# Single-residue edits to a minibinder against an Oscillospiraceae PAS domain-containing protein

The surface that the binder covers on its target, a PAS domain-containing protein from Oscillospiraceae, has two parts. One is a loop in which a histidine sits between two glycines. The other is a helical stretch that runs from basic residues, through a nonpolar patch, to an aspartate, a leucine and an asparagine. The binder is a 94-residue miniprotein that meets this surface mainly with its second helix.

Target sequence: MGFYEKCSIMDEMPLAYCVIELVFDEDGHGVDFIFRYCNKEMAVVEGVTVEEMLNRSFYEVFRNGDRKWLVSYADVALNGTKHTLKDFSPEIGKDLTIYCYQPEPGFCACVLLPE

Starting binder sequence: GPAPAERAEQLRARLRSLLEKRLADTDEYQRQLYTAEARHLIRQLGENAVAQGADPRRVDELIELVLDALDELMDTPEGVEAVVEELRRRLEGQ

Predicted structure:
């Protein structure tokens, strides 16, 4: 069962939520993420559709993302660490807080919290 | 998969290779990613030892000590080897 089936009760949740899967290169090092679920609010925040995010590369969708985000998300996906990340959102004109947790090994779930 | 002793050696070899790549890389972002991967491998070594019958409480204490020491040791080739050898010595010496 994929995450879009597992997370369907989150579709209309008013907080932006996604699940991303760590992708490895030929040498076994984490290099990117693939969106395996995103709800409608996440798509609204990013200014895209859910279809445009699902099964797409993190760097293809989040071109303005700092590489330090990949480090934090990889630590979550690999080690089960919980992270709270804060970043300025130019689209909203405000700081966002991103709460990250490991829903399953190899994955990072992100909840965007309004400030 | 491989026998438990062979798996431990494979994990240690992968850990050494990863930390050596970290030593050679000047990109702080990439170095931090290698660190996250190293922590994962160290935890897997502990899990493998518990699967072989080691005491989970003693293994957890050892793994945390190694993880705490990693930050201080992983910036030199000698420190990398010390981490890898300490894991071998302590987990195989159970």
């Amino acid at each position: 069962m994929g995450f879009y089936e597992k997370c369907s009760i989150m579709d209309e949740m008013p907080l932006a939520y996604c699940v991303i899967e760590l992708v490895f290169d030929e040498d076994g090092h984490g290099v990117d993420f693939i969106f395996r679920y995103c709800n409608k609010e996440m798509a609204v925040v990013e200014g895209v559709t859910v279809e445009e995010m699902l099964n797409r590369s993190f760097y293809e969708v989040f071109r303005n993302g700092d590489r330090k985000w990949l480090v934090s998300y990889a630590d979550v996906a690999l080690n089960g660490t919980k992270h709270t990340l804060k970043d300025f959102s130019p689209e909203i004109g405000k700081d966002l807080t991103i709460y990250c947790y490991q829903p399953e090994p190899g994955f990072c779930a992100c909840v965007l919290l309004p400030e | 998969g491989p026998a438990p002793a062979e798996r431990a050696e494979q994990l240690r070899a992968r850990l050494r290779s990863l930390l050596e790549k970290r030593l050679a890389d000047t990109d702080e972002y990439q170095r931090q990613l290698y660190t996250a991967e190293a922590r994962h491998l160290i935890r897997q070594l502990g899990e493998n030892a518990v699967a072989q019958g080691a005491d989970p409480r003693r293994v957890d204490e050892l793994i945390e000590l190694v993880l705490d020491a990693l930050d201080e040791l992983m910036d030199t080739p000698e420190g990398v080897e010390a981490v890898v050898e300490e894991l071998r010595r302590r987990l195989e010496g159970q």

All structures and binding outcomes described here are computed predictions, not measurements. Each variant adds one edit to the working design, meaning the best design so far, and is compared with it.

## D27N

Judged against the working design, the D27N variant's predicted hold on the target is far looser. Binder D27 lies in the loop before helix 2 and forms a salt bridge with target R67. With asparagine there, the binder cannot be placed reliably on the target. Because asparagine has nearly the shape of aspartate, the missing negative charge is the likely cause.

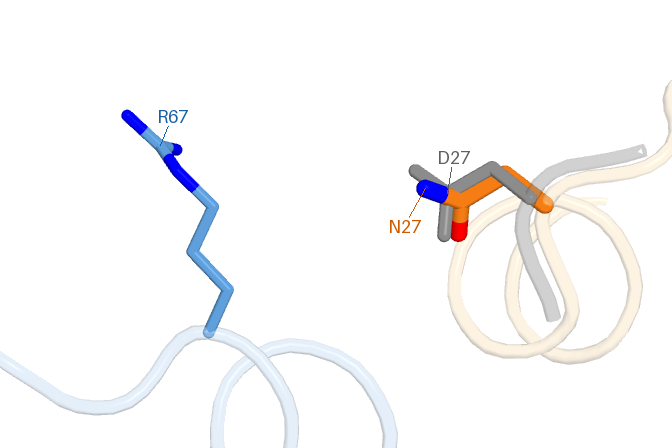
Binder edit D27N beside target R67, with the old side chain in gray, the new one in orange and the target in blue. Dashes in these pictures mark polar contacts in a single prediction; the discussion ignores those that don't recur across predictions.

## A36V

Bearing A36V, the binder is predicted to bind the target more strongly. Binder A36, in helix 2, rests against target D75 and makes a backbone hydrogen bond to target N79. Valine keeps these interactions and also reaches target A74, so its extra methyl groups plausibly fill space that alanine leaves open. A36V enters the working design.

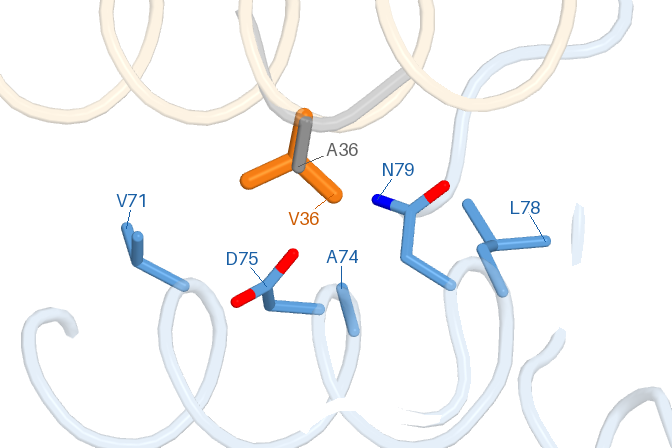
Binder edit A36V among target V71, A74, D75, L78 and N79.

## E37N

E37N seems to hurt predicted binding severely. Binder E37, in helix 2, lies against target H29 and hydrogen bonds both to that histidine and to the backbone of target G30. The asparagine variant has no dependable bound arrangement. Shorter and uncharged, asparagine probably cannot reproduce the way glutamate engages the target loop.

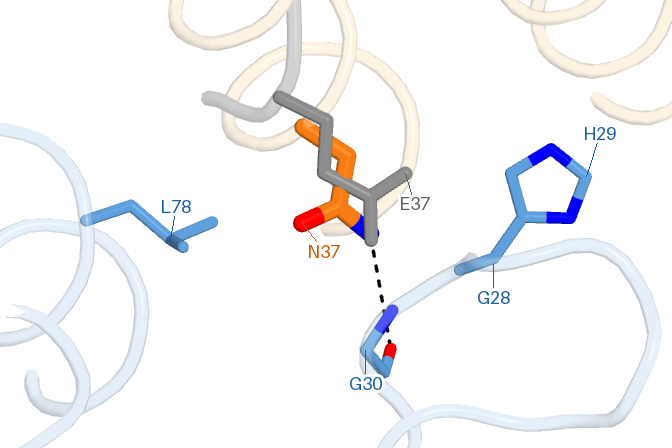
Binder edit E37N with target G28, H29, G30 and L78.

## R14Y

On this prediction, R14Y would make binding weaker. Binder R14, in helix 1, hydrogen bonds to the backbone of target G28 in the starting design but has no consistent partner in the working design. Tyrosine leans on target G28 and hydrogen bonds to the backbone of target D27 and G28. These added contacts do not explain the decline, and arginine stays.

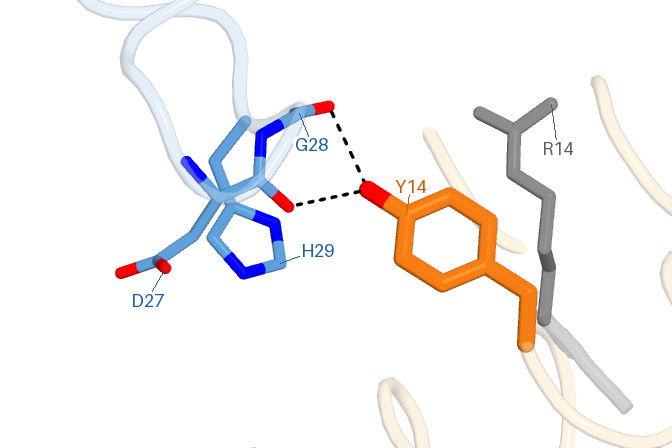
Binder edit R14Y near target D27, G28 and H29.

## V36K

If the binder undergoes V36K, its complex with the target is expected to form far less readily. Binder V36 fits against target A74 and D75, whereas lysine leaves the binder without a credible placement. Although the acidic D75 might seem an inviting partner, the space is probably too confined for a long, charged side chain.

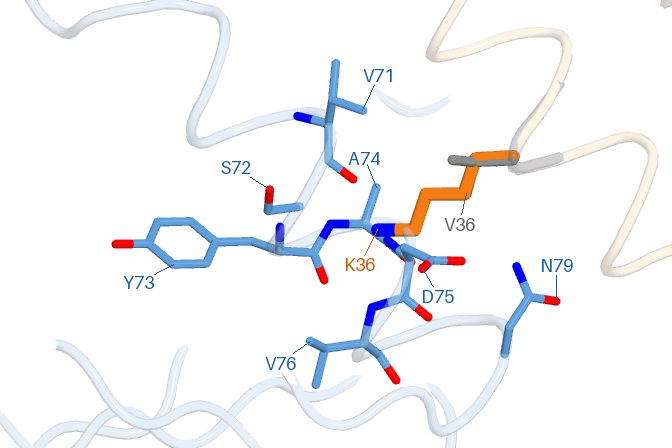
Binder edit V36K, laid onto the earlier design's pose, with nearby target residues including V71, A74, D75 and N79.

## E37L

Compared with the working design, the E37L variant has a looser modelled hold on the target. Leucine touches target F24 but gives up glutamate's hydrogen bonds to target H29 and G30. Binder Y34 also loses target H29, while binder L33 gains target V31. As with E37N, the loss of glutamate's bonds to the loop is a likely cause, and the new nonpolar contacts may explain why the penalty is smaller here.

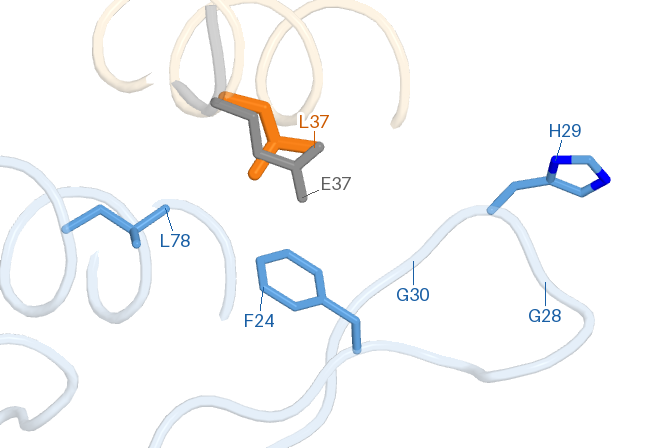
Binder edit E37L with target F24, G28, H29, G30 and L78.

## L33V

With L33V, the binder is computed to bind much less strongly. In the working design, binder L33 extends from helix 2 onto target L70 and V71. Valine only grazes target G30 and V71. Both side chains are nonpolar, which suggests that the position also needs the reach of leucine.

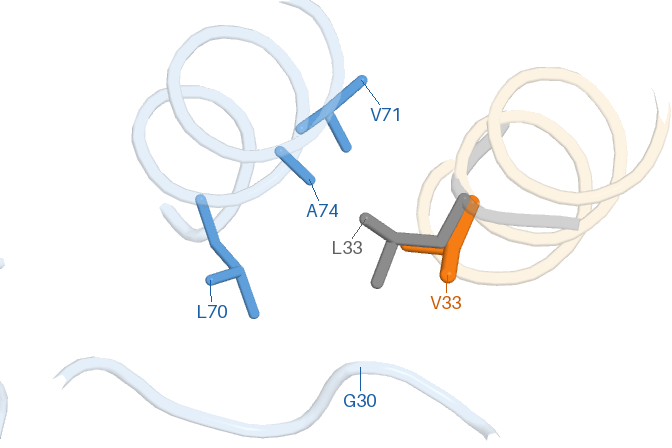
Binder edit L33V with target G30, L70, V71 and A74.

## R39E

R39E appears to harm predicted binding. Binder R39, in helix 2, makes only glancing contact with target D75 and N79. Glutamate places a negative charge close to that of D75. Repulsion is a reasonable explanation, since charges act on each other even when the side chains scarcely meet.

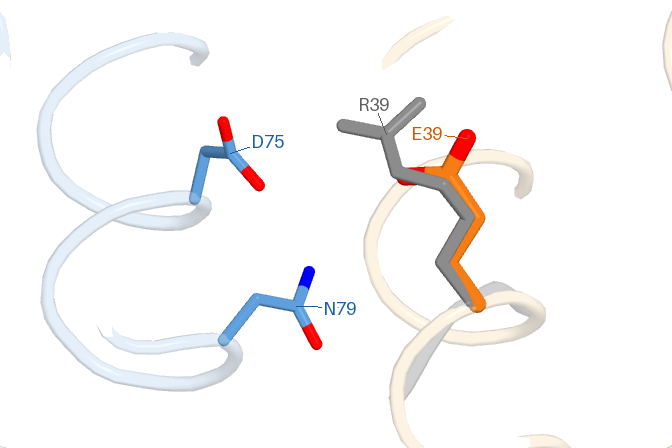
Binder edit R39E beside target D75 and N79.

## L33K

By this prediction, L33K would make binding far weaker. Binder L33 covers target L70 and V71, and with lysine in its place no trustworthy complex emerges. Lysine has the length that valine lacks, but burying its charge against a nonpolar patch is probably costly.

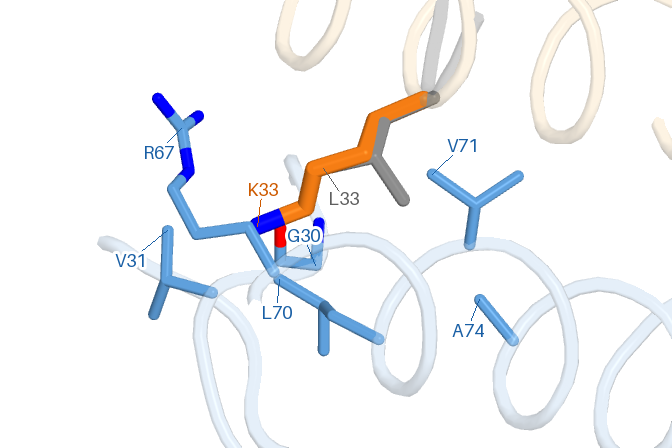
Binder edit L33K, laid onto the earlier design's pose, with target G30, V31, R67, L70, V71 and A74.

## D27S

After D27S, the complex is predicted to form less readily. Serine loses the salt bridge to target R67 and finds no lasting partner. Binder L18, K21 and Y34 also disengage from target H29, while binder L33 picks up target G30 and V31. Both neutral replacements point to the value of the charge, although the contacts do not show why serine costs less than asparagine.

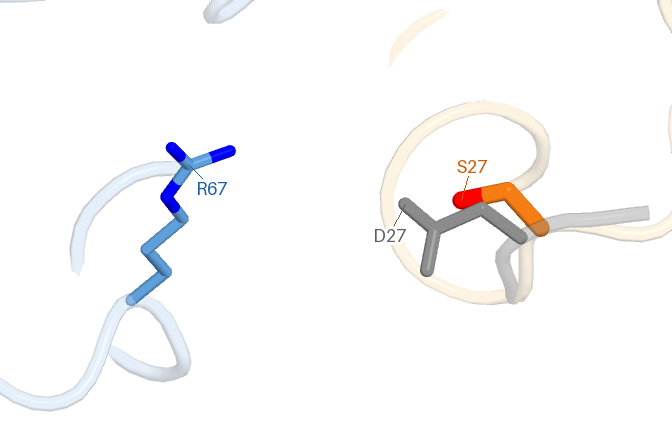
Binder edit D27S beside target R67.

## H40Q

Set against the working design, the H40Q variant's computed grip on the target is looser. Binder H40, in helix 2, lies against target L78, hydrogen bonds to its backbone and makes a backbone hydrogen bond to target N79. Glutamine retains only the packing against L78. The rigid histidine ring may support a bonding geometry that the more flexible amide does not.

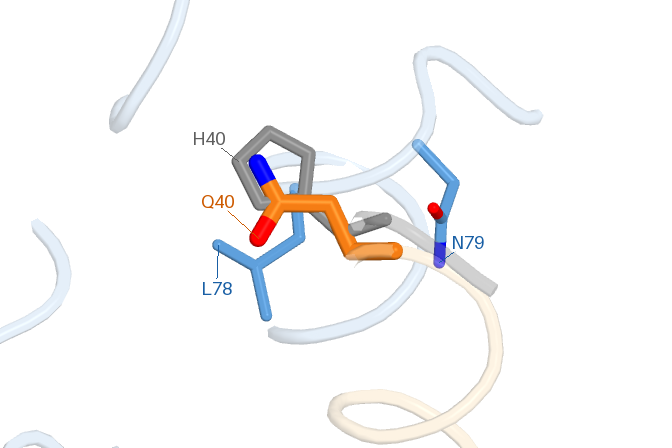
Binder edit H40Q beside target L78 and N79.

## Q30E

Carrying Q30E, the binder is expected to bind more strongly. Binder Q30, early in helix 2, merely brushes target R67. Glutamate forms a salt bridge with that arginine and a hydrogen bond with target H29, linking the two parts of the site. Binder L33 now meets H29 as well, while binder L18 and K21 lose it. Since the shape hardly changes, the new charge probably accounts for the gain. Q30E joins A36V in the working design.

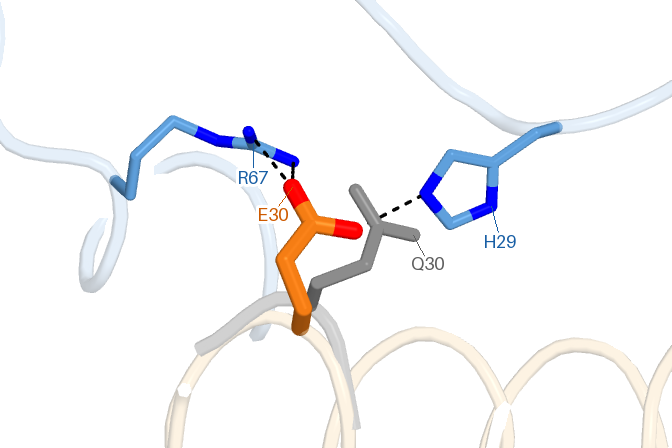
Binder edit Q30E with target H29 and R67.

## V36R

V36R seems to damage predicted binding badly. The fit of binder V36 against target A74 and D75 gives way to a complex with no well-defined arrangement. The result echoes V36K and supports the inference that a long, basic side chain cannot be accommodated here.

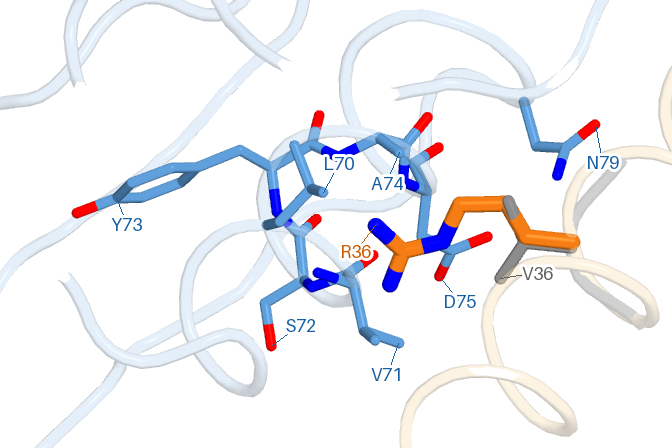
Binder edit V36R, laid onto the earlier design's pose, with nearby target residues including V71, A74, D75 and N79.

## Y34H

As modelled, Y34H would make binding weaker. Binder Y34, in helix 2, sits against target H29, and histidine does the same. Elsewhere, binder Y29 loses its contact with target V71. The smaller ring may alter how the helix is seated, but the contacts give only indirect support for that reading.

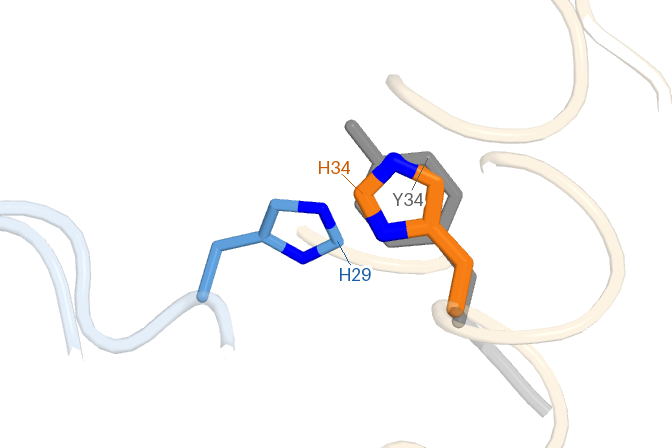
Binder edit Y34H beside target H29.

## K21H

If the binder takes on K21H, the complex is predicted to form about as readily. In the working design, binder K21 in helix 1 forms a salt bridge with the target's D27. Histidine makes no persistent contact, and binder L33 gains target L70. The bridge appears dispensable, or else its loss is offset. The working design keeps lysine.

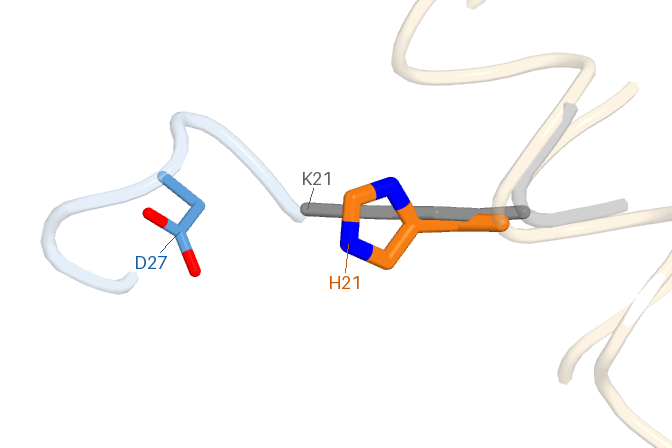
Binder edit K21H near target D27.

## L41A

Relative to the working design, the L41A variant's predicted hold is firmer. Neither leucine nor alanine at this helix 2 position makes sustained contact with the target. Elsewhere, binder R14 regains its hydrogen bond to the backbone of target G28, binder K21 loses its bridge to target D27, and binder H40 loses its bond to the backbone of target L78. The smaller side chain may let the binder's helices settle differently, though these mixed changes do not clearly explain the gain. L41A is carried forward with A36V and Q30E.

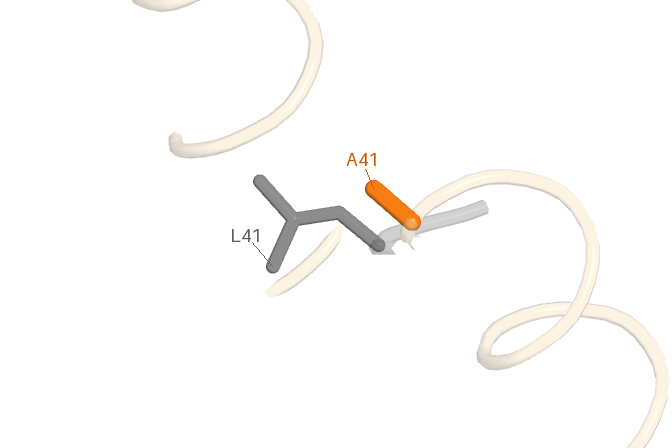
Binder edit L41A, with no target residue close enough to be drawn.

## L33K on the A36V, Q30E and L41A background

Bearing L33K, this binder is predicted to bind far less strongly. Binder L33 now rests on target H29 and G30, and lysine instead hydrogen bonds to the G30 backbone. Binder K21 gains a hydrogen bond to target H29, but binder D27, Y29 and E30 lose their respective contacts with target R67, K68 and H29. The large penalty on both backgrounds suggests that a charge is poorly tolerated here, even when it finds a polar partner.

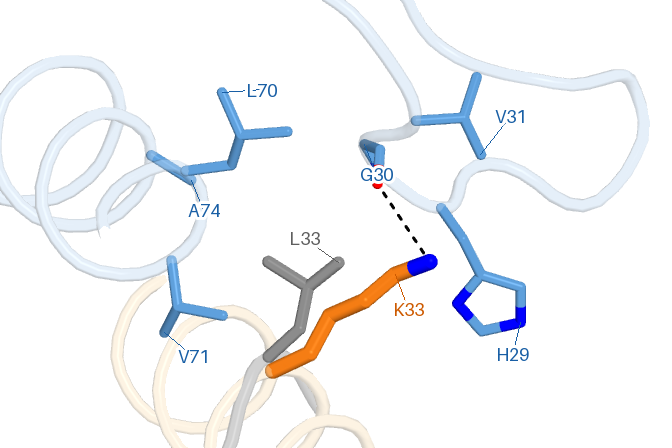
Binder edit L33K with target H29, G30, V31, L70, V71 and A74.

## R39L

R39L appears to reduce modelled binding sharply. Binder R39 only skims target N79, whereas leucine settles against it. Binder R16 gains a salt bridge to target D75 and a hydrogen bond to target T81, and binder H40 recovers its bond to the target L78 backbone. Across the site, however, binder R14, D27 and Y29 lose target G28, R67 and K68, respectively. Together with R39E, this suggests that a positive charge near target D75 helps keep the binder seated.

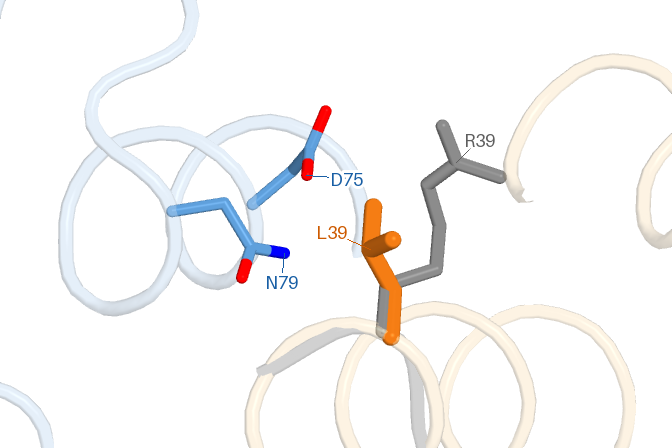
Binder edit R39L beside target D75 and N79.

## E37N on the A36V, Q30E and L41A background

On this prediction, E37N would again make binding far weaker. Binder E37 still hydrogen bonds to target H29 and the backbone of target G30, and with asparagine the binder's position becomes uncertain. The bond from binder E30 to the same histidine apparently cannot compensate.

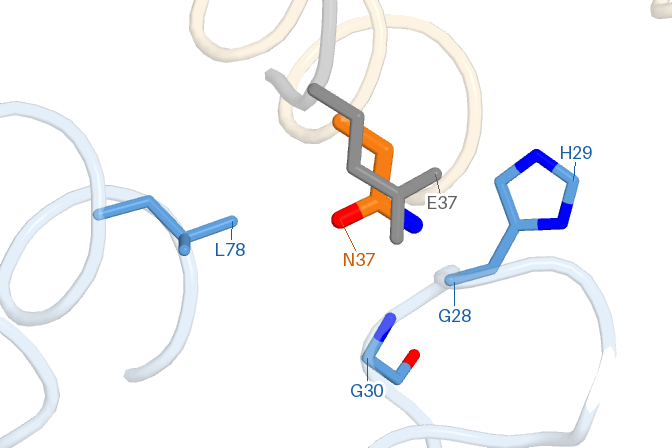
Binder edit E37N with target G28, H29, G30 and L78.

## The design combining Q30E, A36V and L41A

The best design in the series carries Q30E, A36V and L41A. It is predicted to bind far better than the starting design, and its interface is modelled with confidence.

Final binder sequence: GPAPAERAEQLRARLRSLLEKRLADTDEYERQLYTVEARHAIRQLGENAVAQGADPRRVDELIELVLDALDELMDTPEGVEAVVEELRRRLEGQ

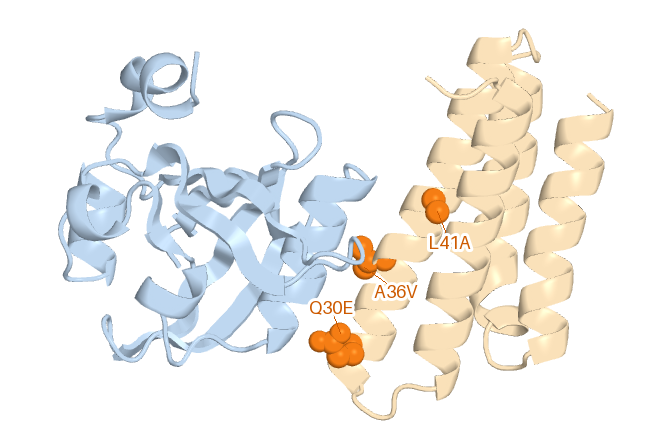
The whole final complex, with the target in pale blue, the binder in pale orange and the side chains changed by Q30E, A36V and L41A as orange spheres.

## What the predictions favor for this target

The predictions favor a helix that engages the target's histidine loop and helical stretch together. Acidic side chains at binder positions 27 and 30 pair with target R67, and glutamate at binder position 37 hydrogen bonds to target H29 and the G30 backbone. In the middle of the binder's face, position 33 prefers a nonpolar side chain with the reach of leucine, while position 36 prefers a compact one, valine, against target A74 and D75.

Around these, the preferred binder residues are tyrosine at 34 against target H29, histidine at 40 against target L78 and N79, and arginine at 14 and 39. Alanine is favored over leucine at binder position 41, apparently through an indirect effect. Binder Y29 and Q32 both cover target V71, although no variant tests them.

The edits to avoid are those that neutralize binder D27 or E37, shorten L33, put a long basic side chain at 33 or 36, or remove the positive charge at 39. A new contact at the edited position is a poor guide by itself, because predicted binding can fall even as that residue touches more of the target.